# Substitutions in a nanobody against Prp

The target is the ribosomal processing cysteine protease Prp from Proteinivoraceae.

Target sequence: MVKVSFKKEKENYVGYEIVGHSGYSQHGEDIVCAAISALAQTTLLGIKKLVTEDLTYDVRSGYLKVTYPKKLTEKQRADVNLLTEAMFLGLREIEKQYEKYLKVSIVSI

Starting nanobody, numbered sequentially along the chain: EVQLVESGGGLVQTGDSLRLSCAASGSFVPFYAMAWFRQAPGKQRELVARVGSKGSTSYADFAKVRFTISRDTAKQTVYLQMSSLRPEDTAVYYCAVDEFLRAYWGQGTQVTVSS

This is the structural model for those sequences.
């Protein structure tokens, strides 16, 4: 089971976190893990290259945490929200077909 | 796509030093940890050392004193400096990129330590 959580403060995404199995282990649903990885990587790269380099991230085996800066311009905030929402929507579609392998949630703070 | 090319293996004598290199390519490689694993004949593949994208390192107990992992972020190349080599270090050494839910592996490079 891979668990993806998005953190929101009111209407604004503040980051996301992915917890799953070690990347060194063999497992039966590699296509699901590849899809989750691709969406998460694309969002991280997209924000870092197109919006702000100030985001922070922690990557370990079976773990990714991305935290957005607290100080963003209105345009940067809108762009971060848009890219993060796209990631969330993509993962929700995957979850519908692979409920045994992926859980997606939003955590309000 | 991640590609990994290991080099630097060979036949050496007990007490010698050897430096392994692994060049990694791929747009996302800079975000991920890189590691060295080894597999001796008849044994399971085991972690030797790991270096994070920000330079943090960790080592297996057997490697803490004699081996050093380092990473050149400009080249995305990881190195394993091995010193005071022993016959039990004989193994195929594998480079890996840890994409948190998946790993990419090199072909491996043979290290043989004669007595």
């Amino acid at each position: 089971m891979v668990k993806v959580s998005f953190k929101k403060e009111k209407e604004n995404y503040v980051g996301y976190e992915i917890v799953g199995h070690s990347g060194y282990s063999q497992h039966g649903e590699d296509i699901v893990c590849a899809a989750i990885s691709a969406l998460a990587q694309t969002t991280l790269l997209g924000i870092k290259k197109l919006v702000t380099e100030d985001l922070t991230y922690d990557v370990r085996s079976g773990y990714l945490k991305v935290t957005y800066p607290k100080k963003l311009t209105e345009k940067q905030r809108a762009d971060v929200n848009l890219l993060t929402e796209a990631m969330f929507l993509g993962l929700r579609e995957i979850e519908k077909q692979y409920e045994k392998y992926l859980k997606v949630s939003i955590v309000s703070i | 796509e991640v590609q990994l090319v290991e080099s630097g293996g060979g036949l050496v004598q007990t007490g010698d030093s050897l430096r392994l290199s692994c060049a990694a390519s791929g747009s996302f490689v800079p975000f991920y940890a890189m590691a060295w694993f080894r597999q001796a004949p008849g044994k399971q593949r085991e972690l030797v050392a790991r270096v994070g994208s920000k330079g943090s390192t960790s080592y297996a107990d057997f490697a803490k004193v004699r081996f050093t992992i380092s990473r050149d972020t400009a080249k995305q190349t990881v190195y394993l400096q091995m010193s005071s080599l022993r016959p039990e270090d004989t193994a195929v050494y594998y480079c890996a990129v840890d994409e948190f839910l998946r790993a990419y592996w090199g072909q491996g490079t043979q290290v043989t330590v004669s007595s």

All structures and binding effects are computed, not measured, and may be mistaken.

## K54Q, F100I and L101F

The K54Q/F100I/L101F mutant's predicted affinity rises sharply over the start, making it the working design. In CDR2, Lys54 hydrogen-bonds to the backbone of target Tyr57; Gln54 also reaches that of Leu55. In CDR3, Ile100 keeps much of Phe100's packing, including target Ile18, Tyr63 and Leu64. Phe101 retains Leu101's contacts with target Val2 and Ile36 and adds Cys33. Binder Ala33 also gains a backbone hydrogen bond with target Val59. This comparison alone cannot apportion the credit.

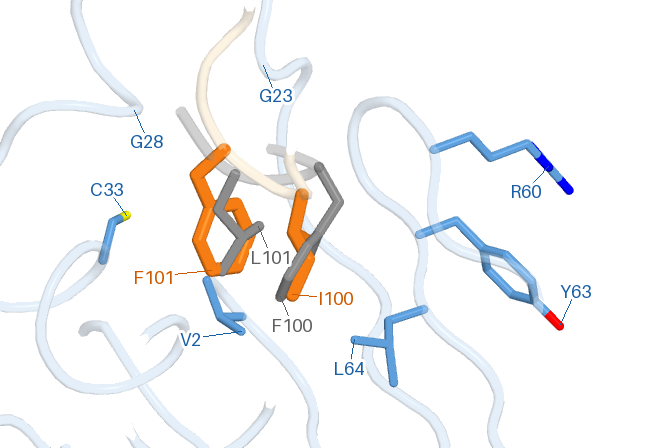
F100I and L101F near target Val2, Cys33, Tyr63 and Leu64, with old side chains gray, new ones orange and target residues blue. Throughout, dashed lines are the polar contacts of just the one model drawn; the text follows the consensus of the predictions, so the two can differ.

## A33W

If tested, A33W is expected to fall behind the working design. In CDR1, tryptophan still lies against target Arg60 and gains a hydrogen bond to Asp58, but loses alanine's backbone pairing with Val59. Contacts with target Tyr24 also lapse, suggesting that the bulk displaces the binder.

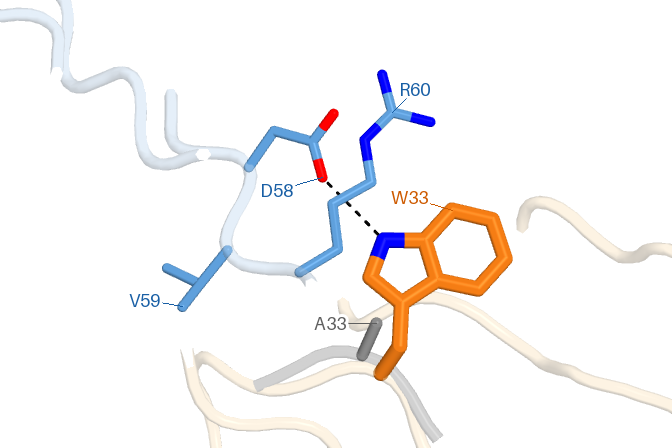
A33W beside target Asp58, Val59 and Arg60.

## Q54V

Predicted affinity following Q54V, relative to the working design, drops steeply. The mutant cannot be placed reliably on the target. Valine's short, nonpolar side chain presumably cannot replace glutamine's hydrogen bonds to the target backbone at Leu55 and Tyr57.

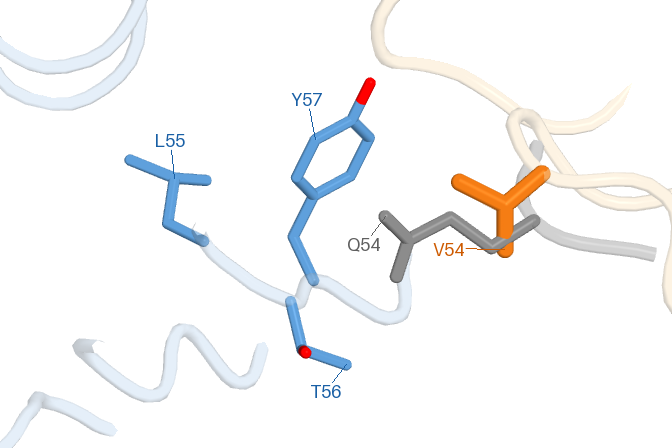
Q54V beside target Leu55, Thr56 and Tyr57.

## F31V

The F31V mutant's computed affinity is far lower. Phe31 in CDR1 rests against target Leu44, Leu45, Lys48 and Tyr57. Valine is probably too small to cover this largely hydrophobic patch, although no dependable model of the complex emerges.

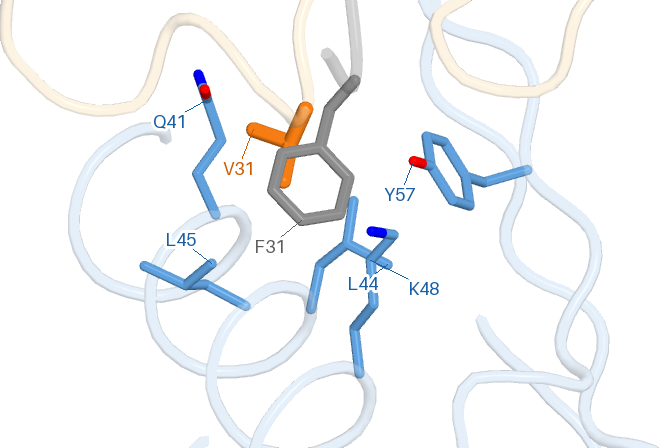
F31V near target Leu44, Leu45, Lys48 and Tyr57.

## F31Y

In a test, F31Y is expected to come out about level with the working design, which keeps Phe31. Tyrosine meets the same target residues as phenylalanine, so the ring appears to do the work, with no evident gain from the hydroxyl.

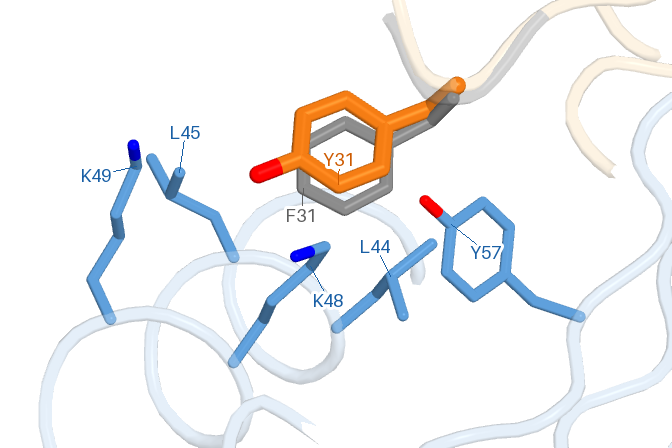
F31Y near target Leu44, Leu45, Lys48 and Tyr57.

## F28P, F101L and R102Q

Following F28P, F101L and R102Q, modelled affinity falls far below that of the working design, and the binding geometry becomes uncertain. The binder gives up the Phe28 ring on target Gln41 and Leu45 and the Phe101 ring on target Val2, Cys33 and Ile36, whereas its Arg102 has little contact to lose. Any of these substitutions could contribute.

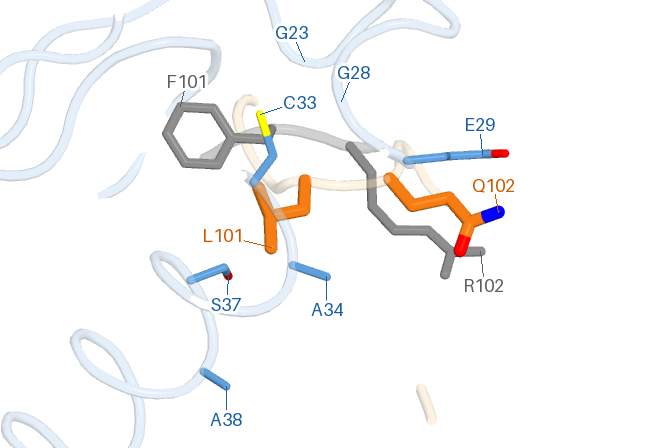
F101L and R102Q, laid onto the earlier design's pose, near target Gly23, Gly28 and Cys33.

## F28T

The F28T mutant's predicted affinity decreases greatly, with no trustworthy placement on the target. Small, polar threonine probably cannot reproduce the broad contact that this CDR1 phenylalanine makes with the target helix at Gln41 and Leu45.

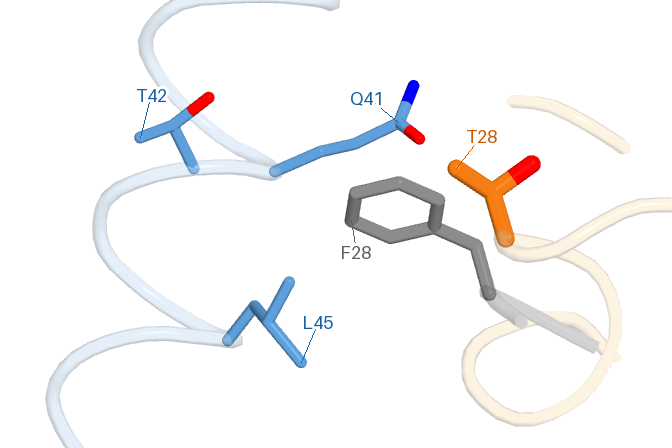
F28T beside target Gln41, Thr42 and Leu45.

## R102W

If tested, R102W is predicted to trail the working design by a wide margin. Arg102 in CDR3 only grazes target Gly23 and Gly28, and the mutant yields no reliable complex, so the contacts do not explain the loss.

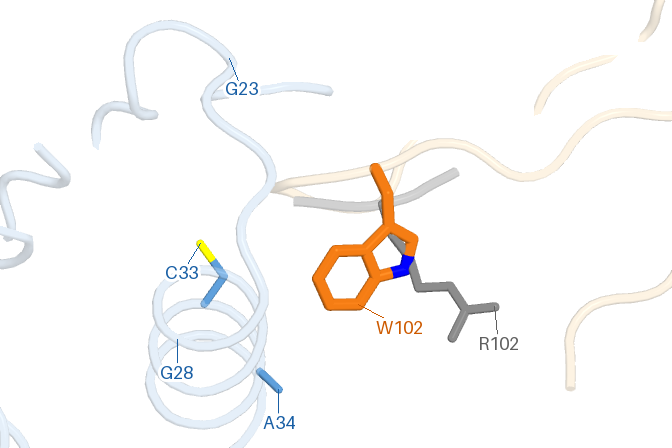
R102W near target Gly23, Gly28, Cys33 and Ala34.

## F101L

Computed affinity following F101L alone is far below that of the working design. Restoring the original leucine leaves the binder without a convincing orientation. Phenylalanine probably fills the space among target Val2, His21, Cys33 and Ile36 more fully, which supports a role for L101F in the first mutant's gain.

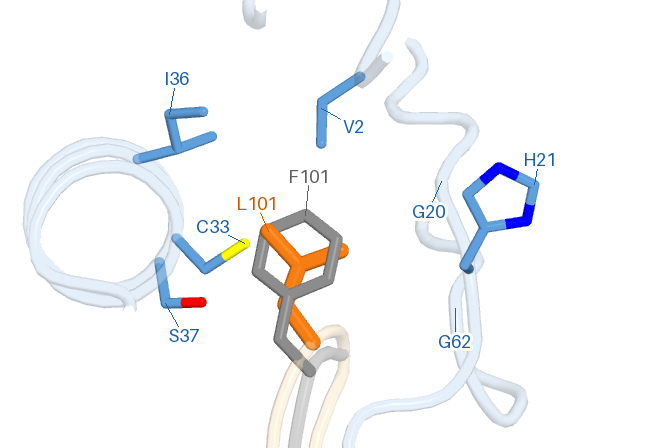
F101L among target Val2, His21, Cys33 and Ile36.

## Q54E

The Q54E mutant's modelled affinity falls sharply. Glu54 holds no lasting target contact, and binder Ala33 loses its pairing with target Val59. Glutamate matches glutamine in size but, like valine, lacks a side-chain hydrogen-bond donor. Glutamine and the original lysine can both donate, which the target backbone here seems to require.

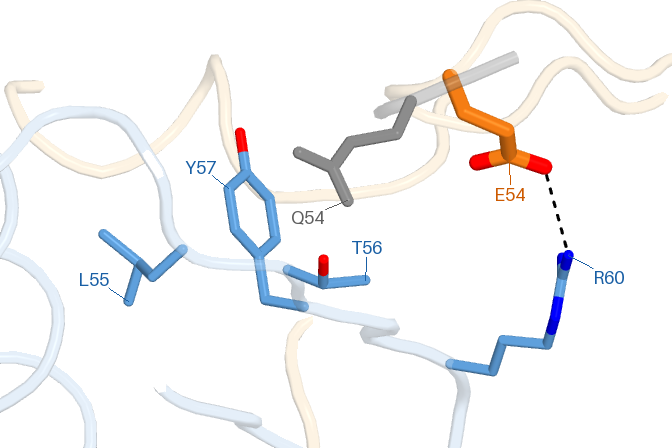
Q54E near target Leu55, Thr56 and Tyr57.

## D98E

If tested, D98E is expected to come out far ahead, and it joins the working design. Asp98 in CDR3 hydrogen-bonds to target Tyr24 and lies against Arg60. Glu98 keeps these contacts and adds packing and a backbone hydrogen bond at target Ser61, plausibly through the reach of its extra methylene. Elsewhere, binder Ala96 meets target Tyr24, while binder Arg50 loses its bond to that tyrosine and sits near the like charge of target Arg60.

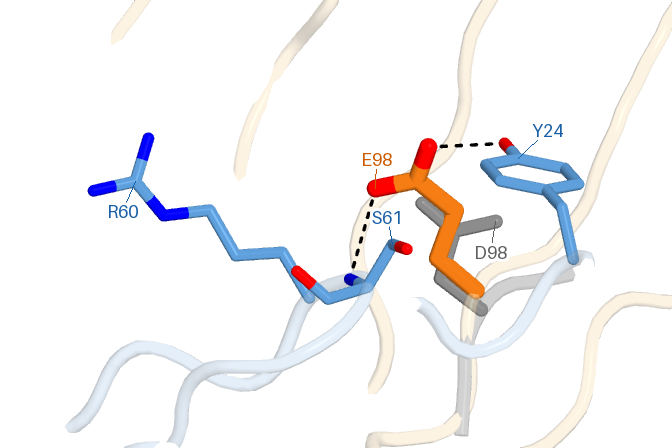
D98E beside target Tyr24, Arg60 and Ser61.

## R50S, S53T and A96G

Predicted affinity following R50S, S53T and A96G decreases greatly against the new working design. Ser50 removes the close like-charge pairing with target Arg60, but also the packing there. Thr53 forms hydrogen bonds to the target backbone at Tyr57 and Val59, where serine makes scant contact. Gly96 loses target Tyr24, and binder Tyr32 parts from target Gln41 and Val59. The losses apparently outweigh the gains, though no single substitution can be blamed.

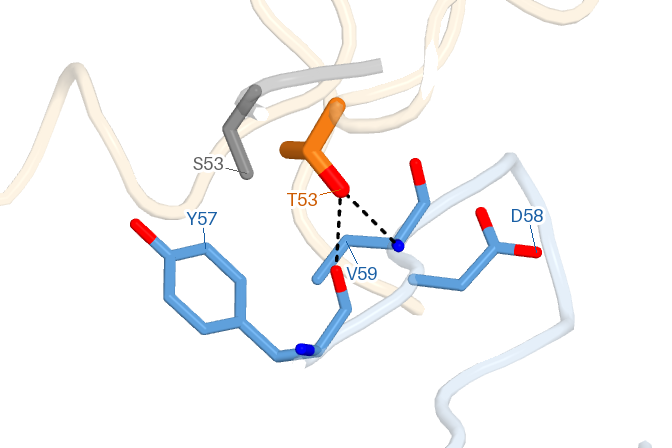
S53T beside target Tyr57, Asp58 and Val59.

## P30E

The P30E mutant's predicted affinity increases, and the substitution is carried forward. Pro30 in CDR1 merely brushes target Tyr57, whereas Glu30 forms salt bridges with target Lys48 and Lys49. The gain likely comes from complementing these positive charges at the edge of the hydrophobic patch.

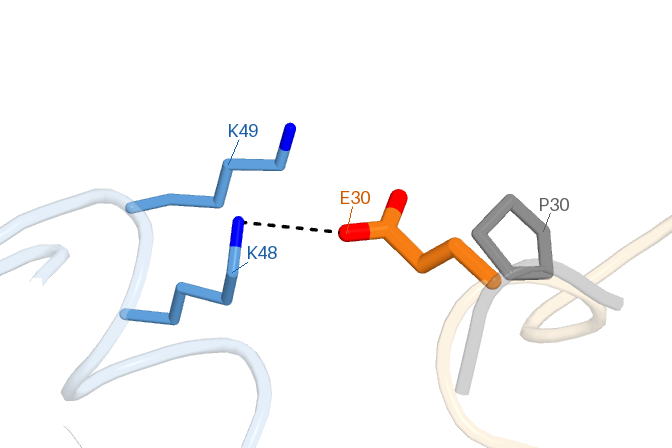
P30E beside target Lys48 and Lys49.

## F28M, F31W and E98D

Tested together, F28M, F31W and E98D are expected to land far behind the working design. No credible complex is obtained. Methionine removes a ring from target Gln41 and Leu45, and tryptophan may crowd the neighboring patch, but neither is examined alone. Asp98 reverses an earlier large gain and probably accounts for some of the loss.

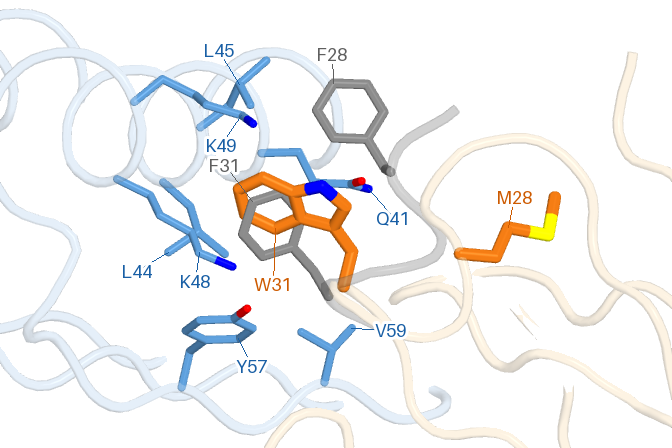
F31W and F28M near target Gln41, Leu44, Leu45 and Tyr57.

## F31L

Following F31L, computed affinity decreases relative to the working design. Leucine keeps target Leu44 and Tyr57 but misses Leu45 and Lys48, and some binder contacts with target Tyr24 lapse. It fares better than valine and worse than phenylalanine or tyrosine, consistent with a need to span the whole patch.

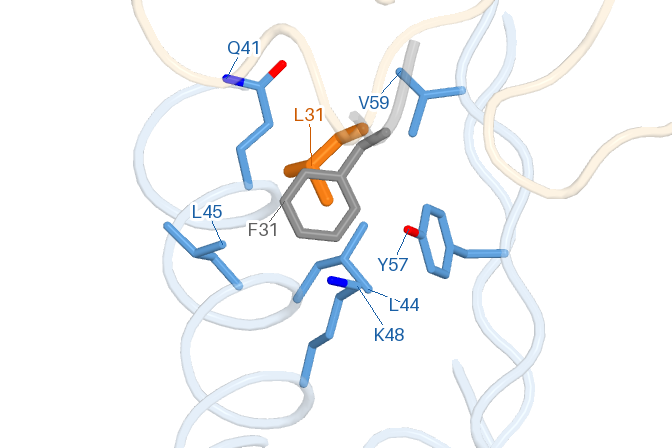
F31L near target Leu44, Leu45, Lys48 and Tyr57.

## F31P, E99W and R102K

The F31P/E99W/R102K mutant's modelled affinity is much reduced. Trp99 keeps glutamate's contact with target Gln41 and adds Val59, Leu64 and a hydrogen bond to Ser37. However, Pro31 loses target Leu44 and Lys48, binder Phe28 leaves the target helix, and Lys102 finds no stable partner. Poorer CDR1 packing is a plausible cause, though the effects cannot be separated.

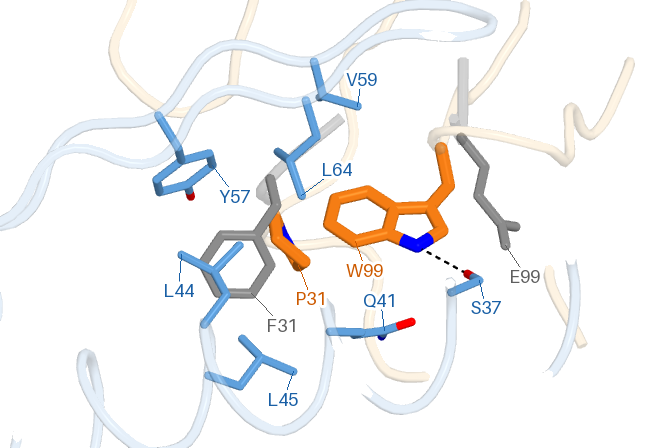
E99W and F31P near target Ser37, Gln41, Leu45 and Tyr57.

## F101W

If tested, F101W is predicted to fall far short of the working design. Tryptophan keeps phenylalanine's partners and adds target Ile18, Ser37 and a hydrogen bond to the Gly20 backbone. Yet binder Phe37 and Ala96 lose target Tyr24, and binder Arg50 loses target Arg60. The larger ring may fit only by shifting the rest of the interface.

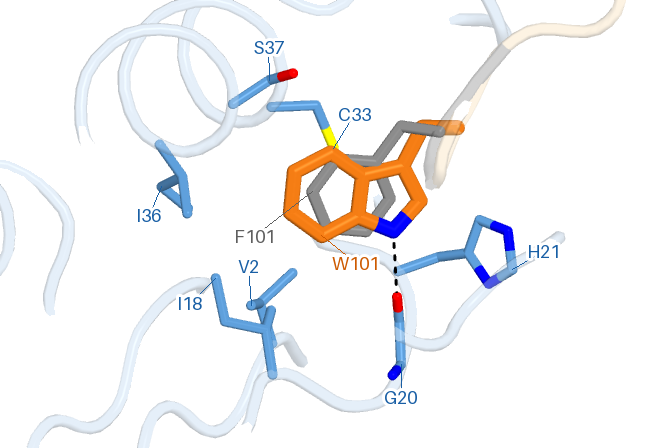
F101W among target Val2, Ile18, Gly20, Ile36 and Ser37.

## The resulting design

The best design carries P30E, K54Q, D98E, F100I and L101F. It is predicted to bind far better than the start, with a confidently modelled interface.

Final sequence: EVQLVESGGGLVQTGDSLRLSCAASGSFVEFYAMAWFRQAPGKQRELVARVGSQGSTSYADFAKVRFTISRDTAKQTVYLQMSSLRPEDTAVYYCAVEEIFRAYWGQGTQVTVSS

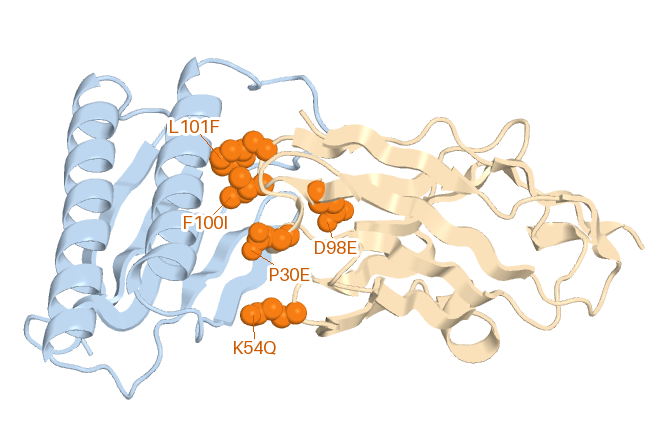
The final complex, with the target pale blue, the binder pale orange and side chains that differ from the start as orange spheres.

## What Prp wants from a binder

Along the target helix from Gln41 to Lys49, the predictions favor binder Phe28, phenylalanine or tyrosine at 31, and Glu30 facing the lysines. Along the target backbone from Leu55 to Val59, they favor a small residue at binder position 33 and a hydrogen-bond donor, glutamine, at 54.

In CDR3, the preferred residues are Glu98, long enough to reach target Ser61, and Phe101, which outperforms both leucine and tryptophan. Ile100 supplies hydrophobic packing, though its separate benefit is untested. Binder Phe37, Ala96, Glu98, Ala103 and Trp105 gather around target Tyr24.

The predictions argue against shrinking the rings at binder positions 28, 31 and 101, placing valine or glutamate at 54, or introducing tryptophan at 33, 101 or 102. They also tend to disfavor new local contacts that come at the expense of established ones elsewhere.